# A minibinder for an ANTAR domain-containing protein

The target was an ANTAR domain-containing protein from Hyphomicrobiales.

Target sequence: MDYAHTDDGCFDDSALLVMGVAFDDACRSLRHLSRNYQTRELLALRIVGAAIRGERDPIRLCSQATSGLHVANGAELMSA

Starting binder: MNIIEELAKESKSFKDLAEKLMKFKKKLLKKAKSKKLKKKIKKYIDLYFKFYLKYFNKYKAEGMPEELDEEDEELEEEPEELMEEIEEEIN

Computed backbone of the complex, before any changes:
Amino acid sequence: MDYAHTDDGCFDDSALLVMGVAFDDACRSLRHLSRNYQTRELLALRIVGAAIRGERDPIRLCSQATSGLHVANGAELMSA
Amino acid sequence: MNIIEELAKESKSFKDLAEKLMKFKKKLLKKAKSKKLKKKIKKYIDLYFKFYLKYFNKYKAEGMPEELDEEDEELEEEPEELMEEIEEEIN
Repeated sequence: MDYAHTDDGCFDDSALLVMGVAFDDACRSLRHLSRNYQTRELLALRIVGAAIRGERDPIRLCSQATSGLHVANGAELMSA
Repeated sequence: MNIIEELAKESKSFKDLAEKLMKFKKKLLKKAKSKKLKKKIKKYIDLYFKFYLKYFNKYKAEGMPEELDEEDEELEEEPEELMEEIEEEIN
């Protein structure tokens, strides 16, 4: 499904901006966990994936990216 | 000197990076006269942002792998080469 993509398969300006906002918000939400490279990589994969599927709400992108991480921070990430 | 890399280095956040990339993209699109070159510019900016968002957060992250390879570095052209194409098309 190519809901938010242009005809050439590139993200439009709206998508680039909201992904940047969502990533910053997710990092802020996770505080010190967001300093870990693997955590940032996971956030990036989730945000880009959601944007490919057409999500353009920065709040939803952020929520989807951090899903499960707040609960898991007490158990520590397996490799983090 | 890679202008995209310098923009990323000077950015204080990913939102700030995204804004700078949008401005740079608009500048390049203004100079590009062919649809083919405009598509190339859009693709290049998009790929650079995805790579930066995914792999290259070295000034903000801790525990970055030292063995981070060049895998998935499919940047088609450096910004300097892209500027040369734009300049050639203008002439």

None of these binders was made or tested, and all structures and binding effects are computed predictions.

## Around target D24 and R35

The first step combined the binder mutations K15E and K54P. K15, in helix 2, had rested against target V21 and hydrogen-bonded through its backbone to target D24, while K54, in helix 3, had only grazed target Y37 and E41. Predicted affinity fell, and the starting design remained the running best. The variant had no reliable pose. Glutamate near D24 may have been repelled, or proline may have disrupted helix 3, but the effects could not be separated.

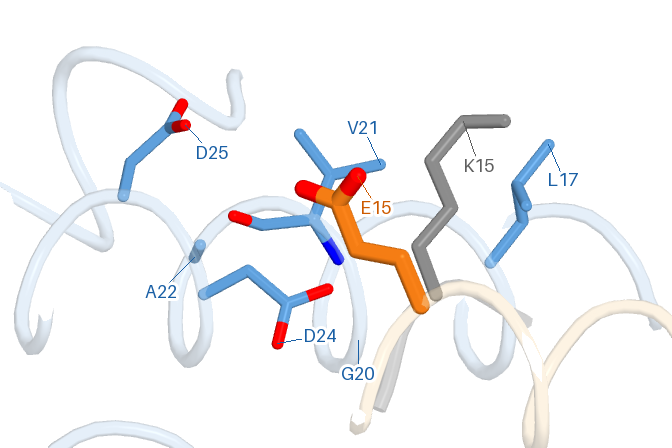
K15E, overlaid on the earlier pose near target V21, D24 and D25, with the old side chain gray, the new one orange and target residues blue. Dashes in these pictures mark polar contacts in a single prediction; the description keeps to bonds found in a majority of the models.

Next came F14M in helix 2, where phenylalanine had lain against target G20 and F23 and made a backbone hydrogen bond to D24. Predicted affinity rose, making this the running best. Methionine kept those contacts, and binder E19 gained one with target L17. A flexible nonpolar chain may have fitted this surface more comfortably than a rigid ring.

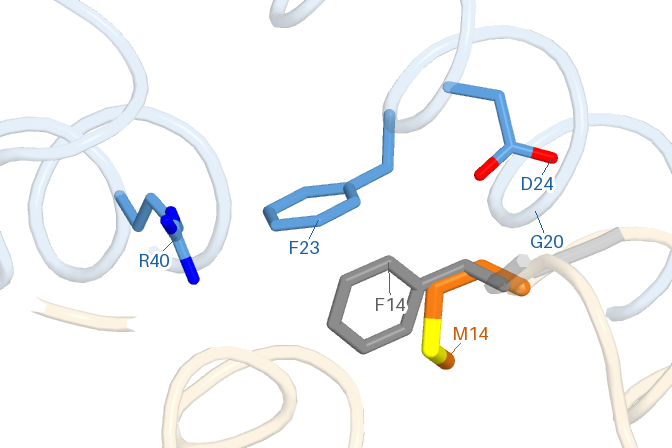
F14M beside target G20, F23 and D24.

A61E altered a binder loop residue that, in the running best, just brushed target R35 and R40. Predicted affinity hardly moved, and the mutation was dropped. The glutamate formed a salt bridge with R35, while binder P65 lost contact with target Y37. That loss may have offset the gain, and exposed salt bridges often add little because water competes for both charges.

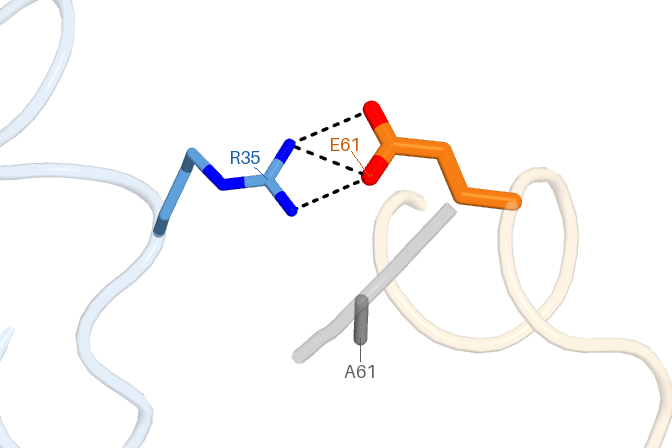
A61E near target R35, with the old binder overlaid on the new pose.

## Target D8, C10 and F23

K42E reversed a charge in binder helix 3, where the lysine had formed a salt bridge with target D8 and leaned on C10. The mutation lowered predicted affinity and was discarded. E42 scarcely reached C10, the salt bridge was gone, and binder S13 lost its hydrogen bond to target D24. This acidic target loop probably preferred a positive neighbor.

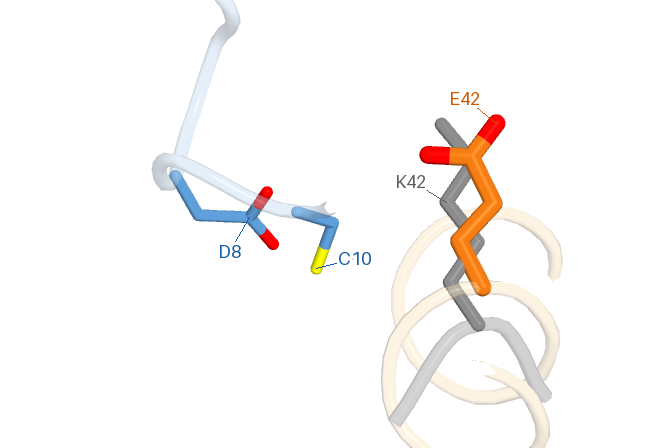
K42E next to target D8 and C10.

F56W enlarged a helix 3 ring that had packed against target F23. With predicted affinity essentially unchanged, the running best stood. Tryptophan also met F23, and binder P65 lost contact with target Y37. The larger ring apparently found nothing more to grip.

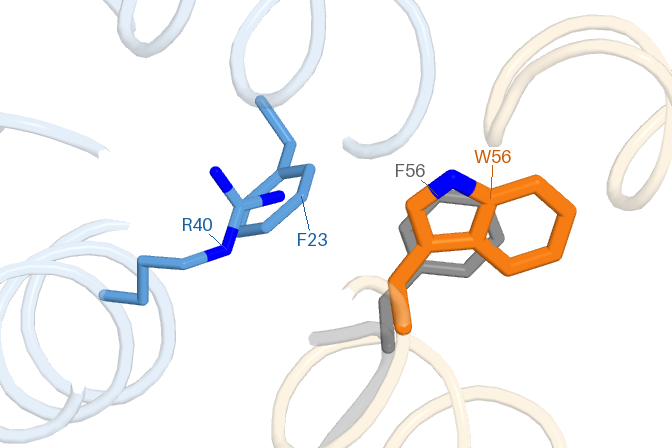
F56W with target F23 and R40.

M14S replaced the binder methionine lying over target G20 and F23. Predicted affinity dropped, so methionine stayed. Serine retained the same partners, including the backbone bond to D24, and binder E62 gained contact with target R35. The contacts alone did not explain the decline, though a small polar side chain probably buried less nonpolar surface.

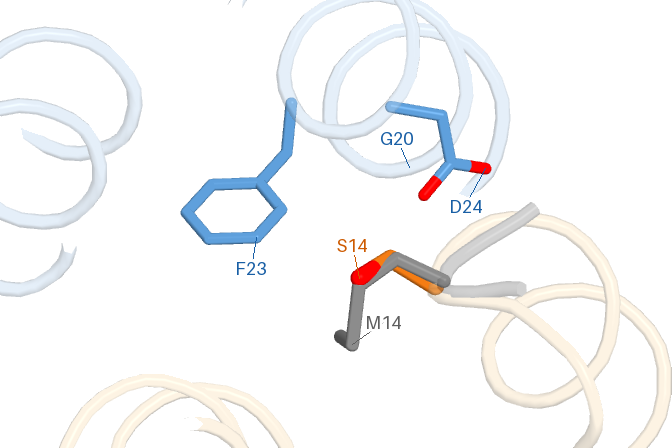
M14S facing target G20, F23 and D24.

## Target D13, D8 and R40

In binder helix 2, M22I changed a residue that had touched target D13. This step raised predicted affinity and became the running best. Isoleucine contacted both D13 and L16, although binder A18 drew back from L16. Its branched hydrocarbon plausibly fitted more snugly against the target leucine.

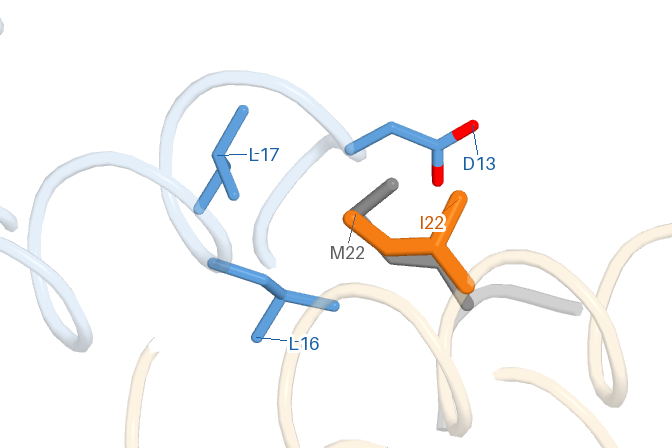
M22I among target D13, L16 and L17.

K39V substituted a helix 3 lysine that had no persistent target contact at this stage. Predicted affinity stayed about level, and the mutation was not kept. Valine touched target D8, but a nonpolar group probably had little to gain beside a charged carboxylate.

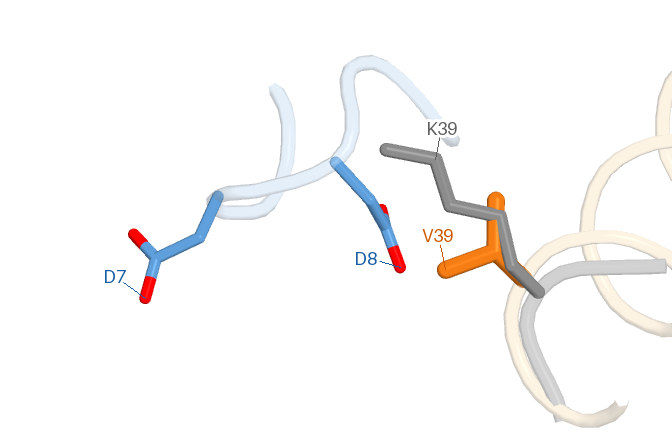
K39V near target D7 and D8.

The next step paired L7M in helix 1 with N57E in helix 3. L7 had made no lasting target contact, and N57 had only skimmed target R40. Predicted affinity went up, and both mutations entered the running best. M7 remained off the interface, whereas E57 settled against R40. Opposite charges may have helped, but no salt bridge appeared and neither mutation was tried alone, so the credit belonged to the pair.

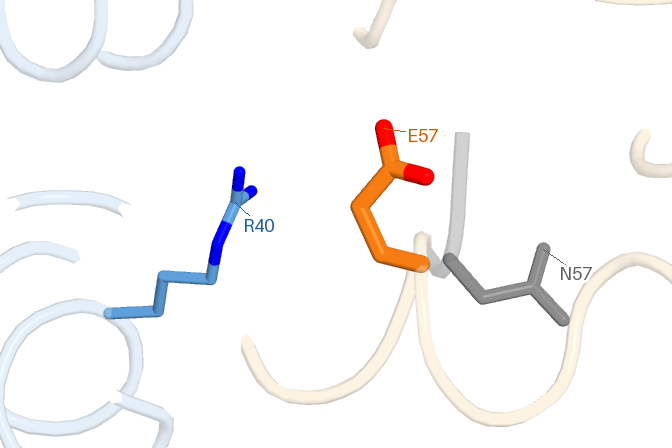
N57E beside target R40.

## Binder helix 4 and the target's F11 loop

E76K reversed a charge in binder helix 4, at a position without stable target contacts. There was a fall in predicted affinity, and glutamate was retained. The lysine made no steady contact either, while binder K54 lost its packing against target A44. The cause was unclear, though it may have involved the binder's overall charge or fold.

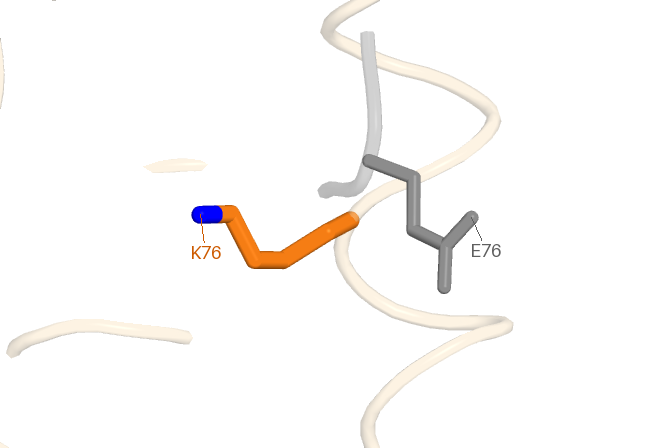
E76K, with the old binder overlaid on the new pose and no target residue close enough to draw.

D46L replaced a helix 3 aspartate that had nestled against target C10 and F11 and hydrogen-bonded to the F11 backbone. Predicted affinity declined, leaving the running best in place. Leucine touched D8 and F11 but could not form that bond. Binder A18 gained contact with target L17, but binder K39 and K42 lost theirs with target D8 and C10, respectively. Removing a polar anchor may have unsettled the target loop.

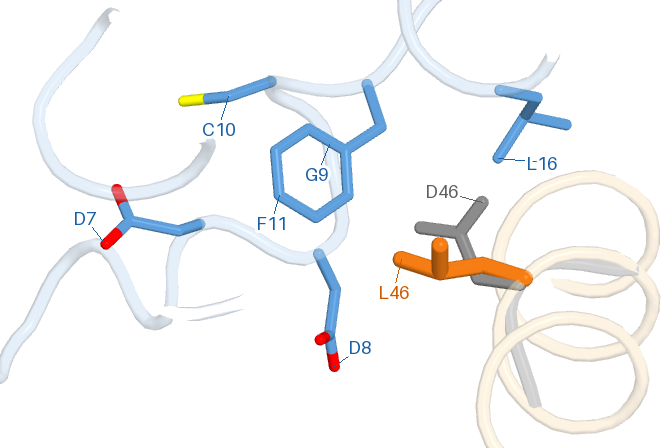
D46L against target D8, C10 and F11.

D46T, at the same hydrogen-bonding position, was tried together with F24Y, which changed a binder helix 2 residue lacking steady target contact. The pair reduced predicted affinity and was set aside. Y24 stayed off the interface, and T46 preserved the aspartate's contacts, hydrogen bond included. Binder K50 and K54 even gained contacts with target F11 and E41, respectively. Either mutation could have been responsible, and the contacts offered no explanation.

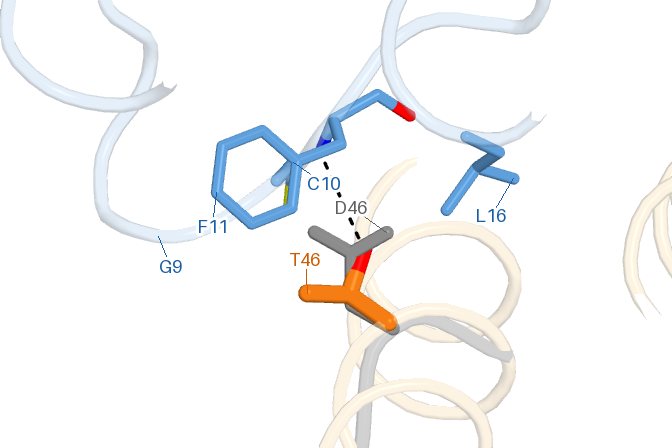
D46T alongside target C10 and F11.

## The target helices from D13 to V48

A18V enlarged a binder helix 2 residue that had lightly touched target L16 and L17. Predicted affinity slipped, and alanine stayed. Valine packed against both leucines, but binder S13 lost its bond to target D24 and binder E19 its contact with L17. The added bulk may have nudged the helix out of position.

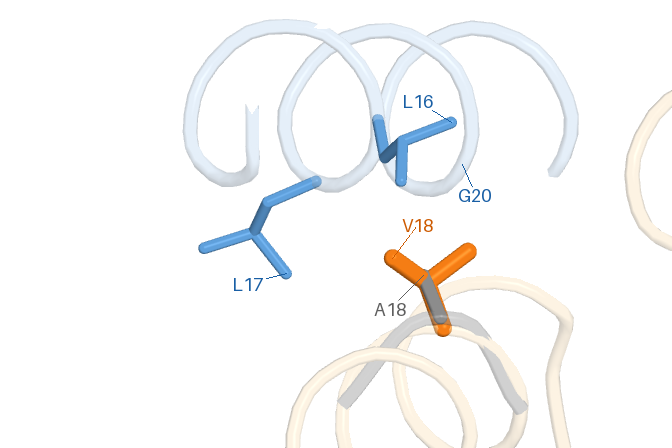
A18V opposite target L16, L17 and G20.

L53A shortened the helix 3 leucine seated against target F23 and A44. Predicted affinity fell sharply, and the mutation was rejected. Alanine barely reached either residue, and binder K54 also lost contact with A44. The truncation probably left a cavity in the interface's hydrophobic center.

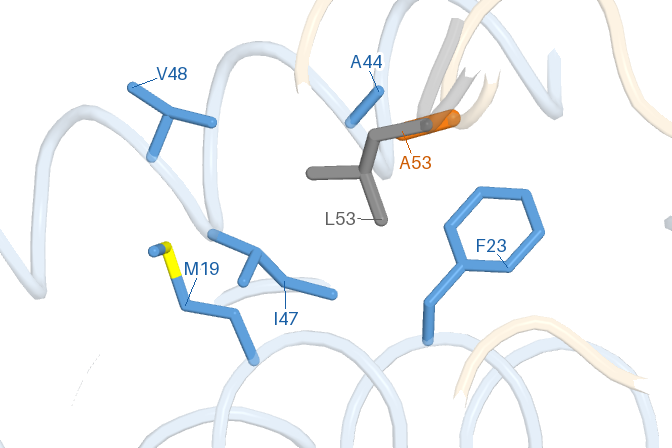
L53A near target M19, F23, A44 and I47.

Another step combined A18S with D46T, changing the binder alanine that grazed target L16 and L17 and the aspartate bonded to target F11. Predicted affinity decreased, and neither mutation was carried forward. S18 hydrogen-bonded to the L16 backbone and touched L17, while T46 again kept the aspartate's contacts. Binder K50 gained contact with F11, and binder E19 lost L17. Both threonine variants had now fared worse, hinting that aspartate's charge or shape mattered, but D46T was never tested alone.

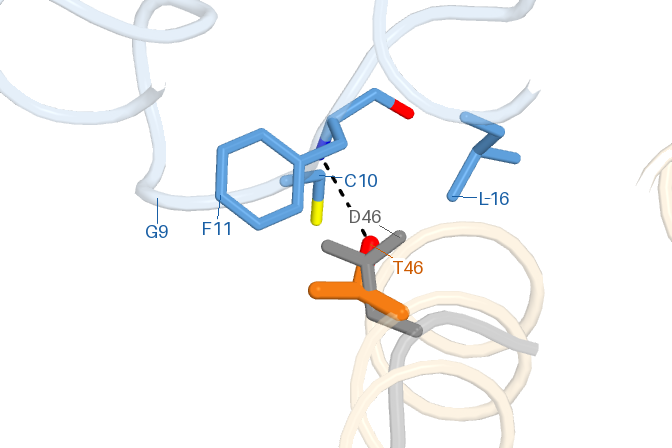
D46T near target C10, F11 and L16.

K25A removed the binder helix 2 lysine that had formed a salt bridge with target D13. Predicted affinity fell steeply, so the running best was unchanged. The variant could not be placed on the target with confidence. Unlike the salt bridge added at position 61, this one appeared important for holding the binder in position.

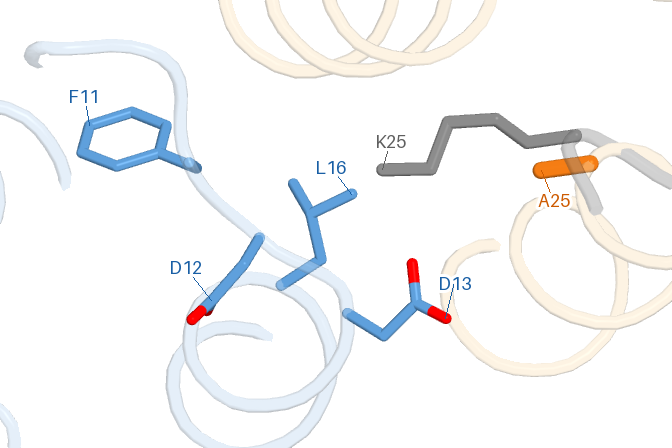
K25A with target F11, D12, D13 and L16.

## The interface as a whole

The best design overall carried L7M, F14M, M22I and N57E. Its predicted affinity was far above that of the starting binder, and its interface was modelled with confidence.

Final binder: MNIIEEMAKESKSMKDLAEKLIKFKKKLLKKAKSKKLKKKIKKYIDLYFKFYLKYFEKYKAEGMPEELDEEDEELEEEPEELMEEIEEEIN

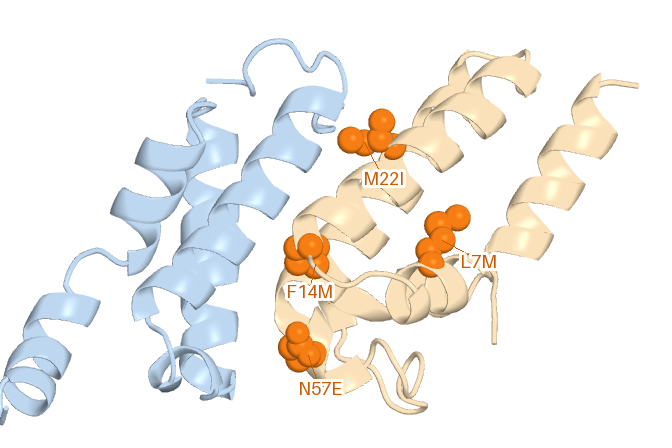
The final complex, with the target pale blue, the binder pale orange and side chains that differ from the start as orange spheres.

The predictions favored a nonpolar center: binder L53 against target F23 and A44, methionine at 14 over target G20 and F23, and isoleucine at 22 against target L16 and L17. Binder F49 also packed against target L16 and M19, though it was never varied. Alanine suited binder position 18 best among the variants tried.

Around this center, the models favored lysine at binder positions 25 and 42, facing target D13 and D8, and aspartate at 46, bonded to the target F11 backbone. Glutamate at 57 beside target R40 was supported only together with L7M.

The predictions argued most strongly against truncating binder L53 or K25. They also disfavored serine at 14, valine at 18, leucine at 46, charge reversal at 42 or 76, and K15E combined with K54P. An added contact was not enough by itself to raise predicted affinity.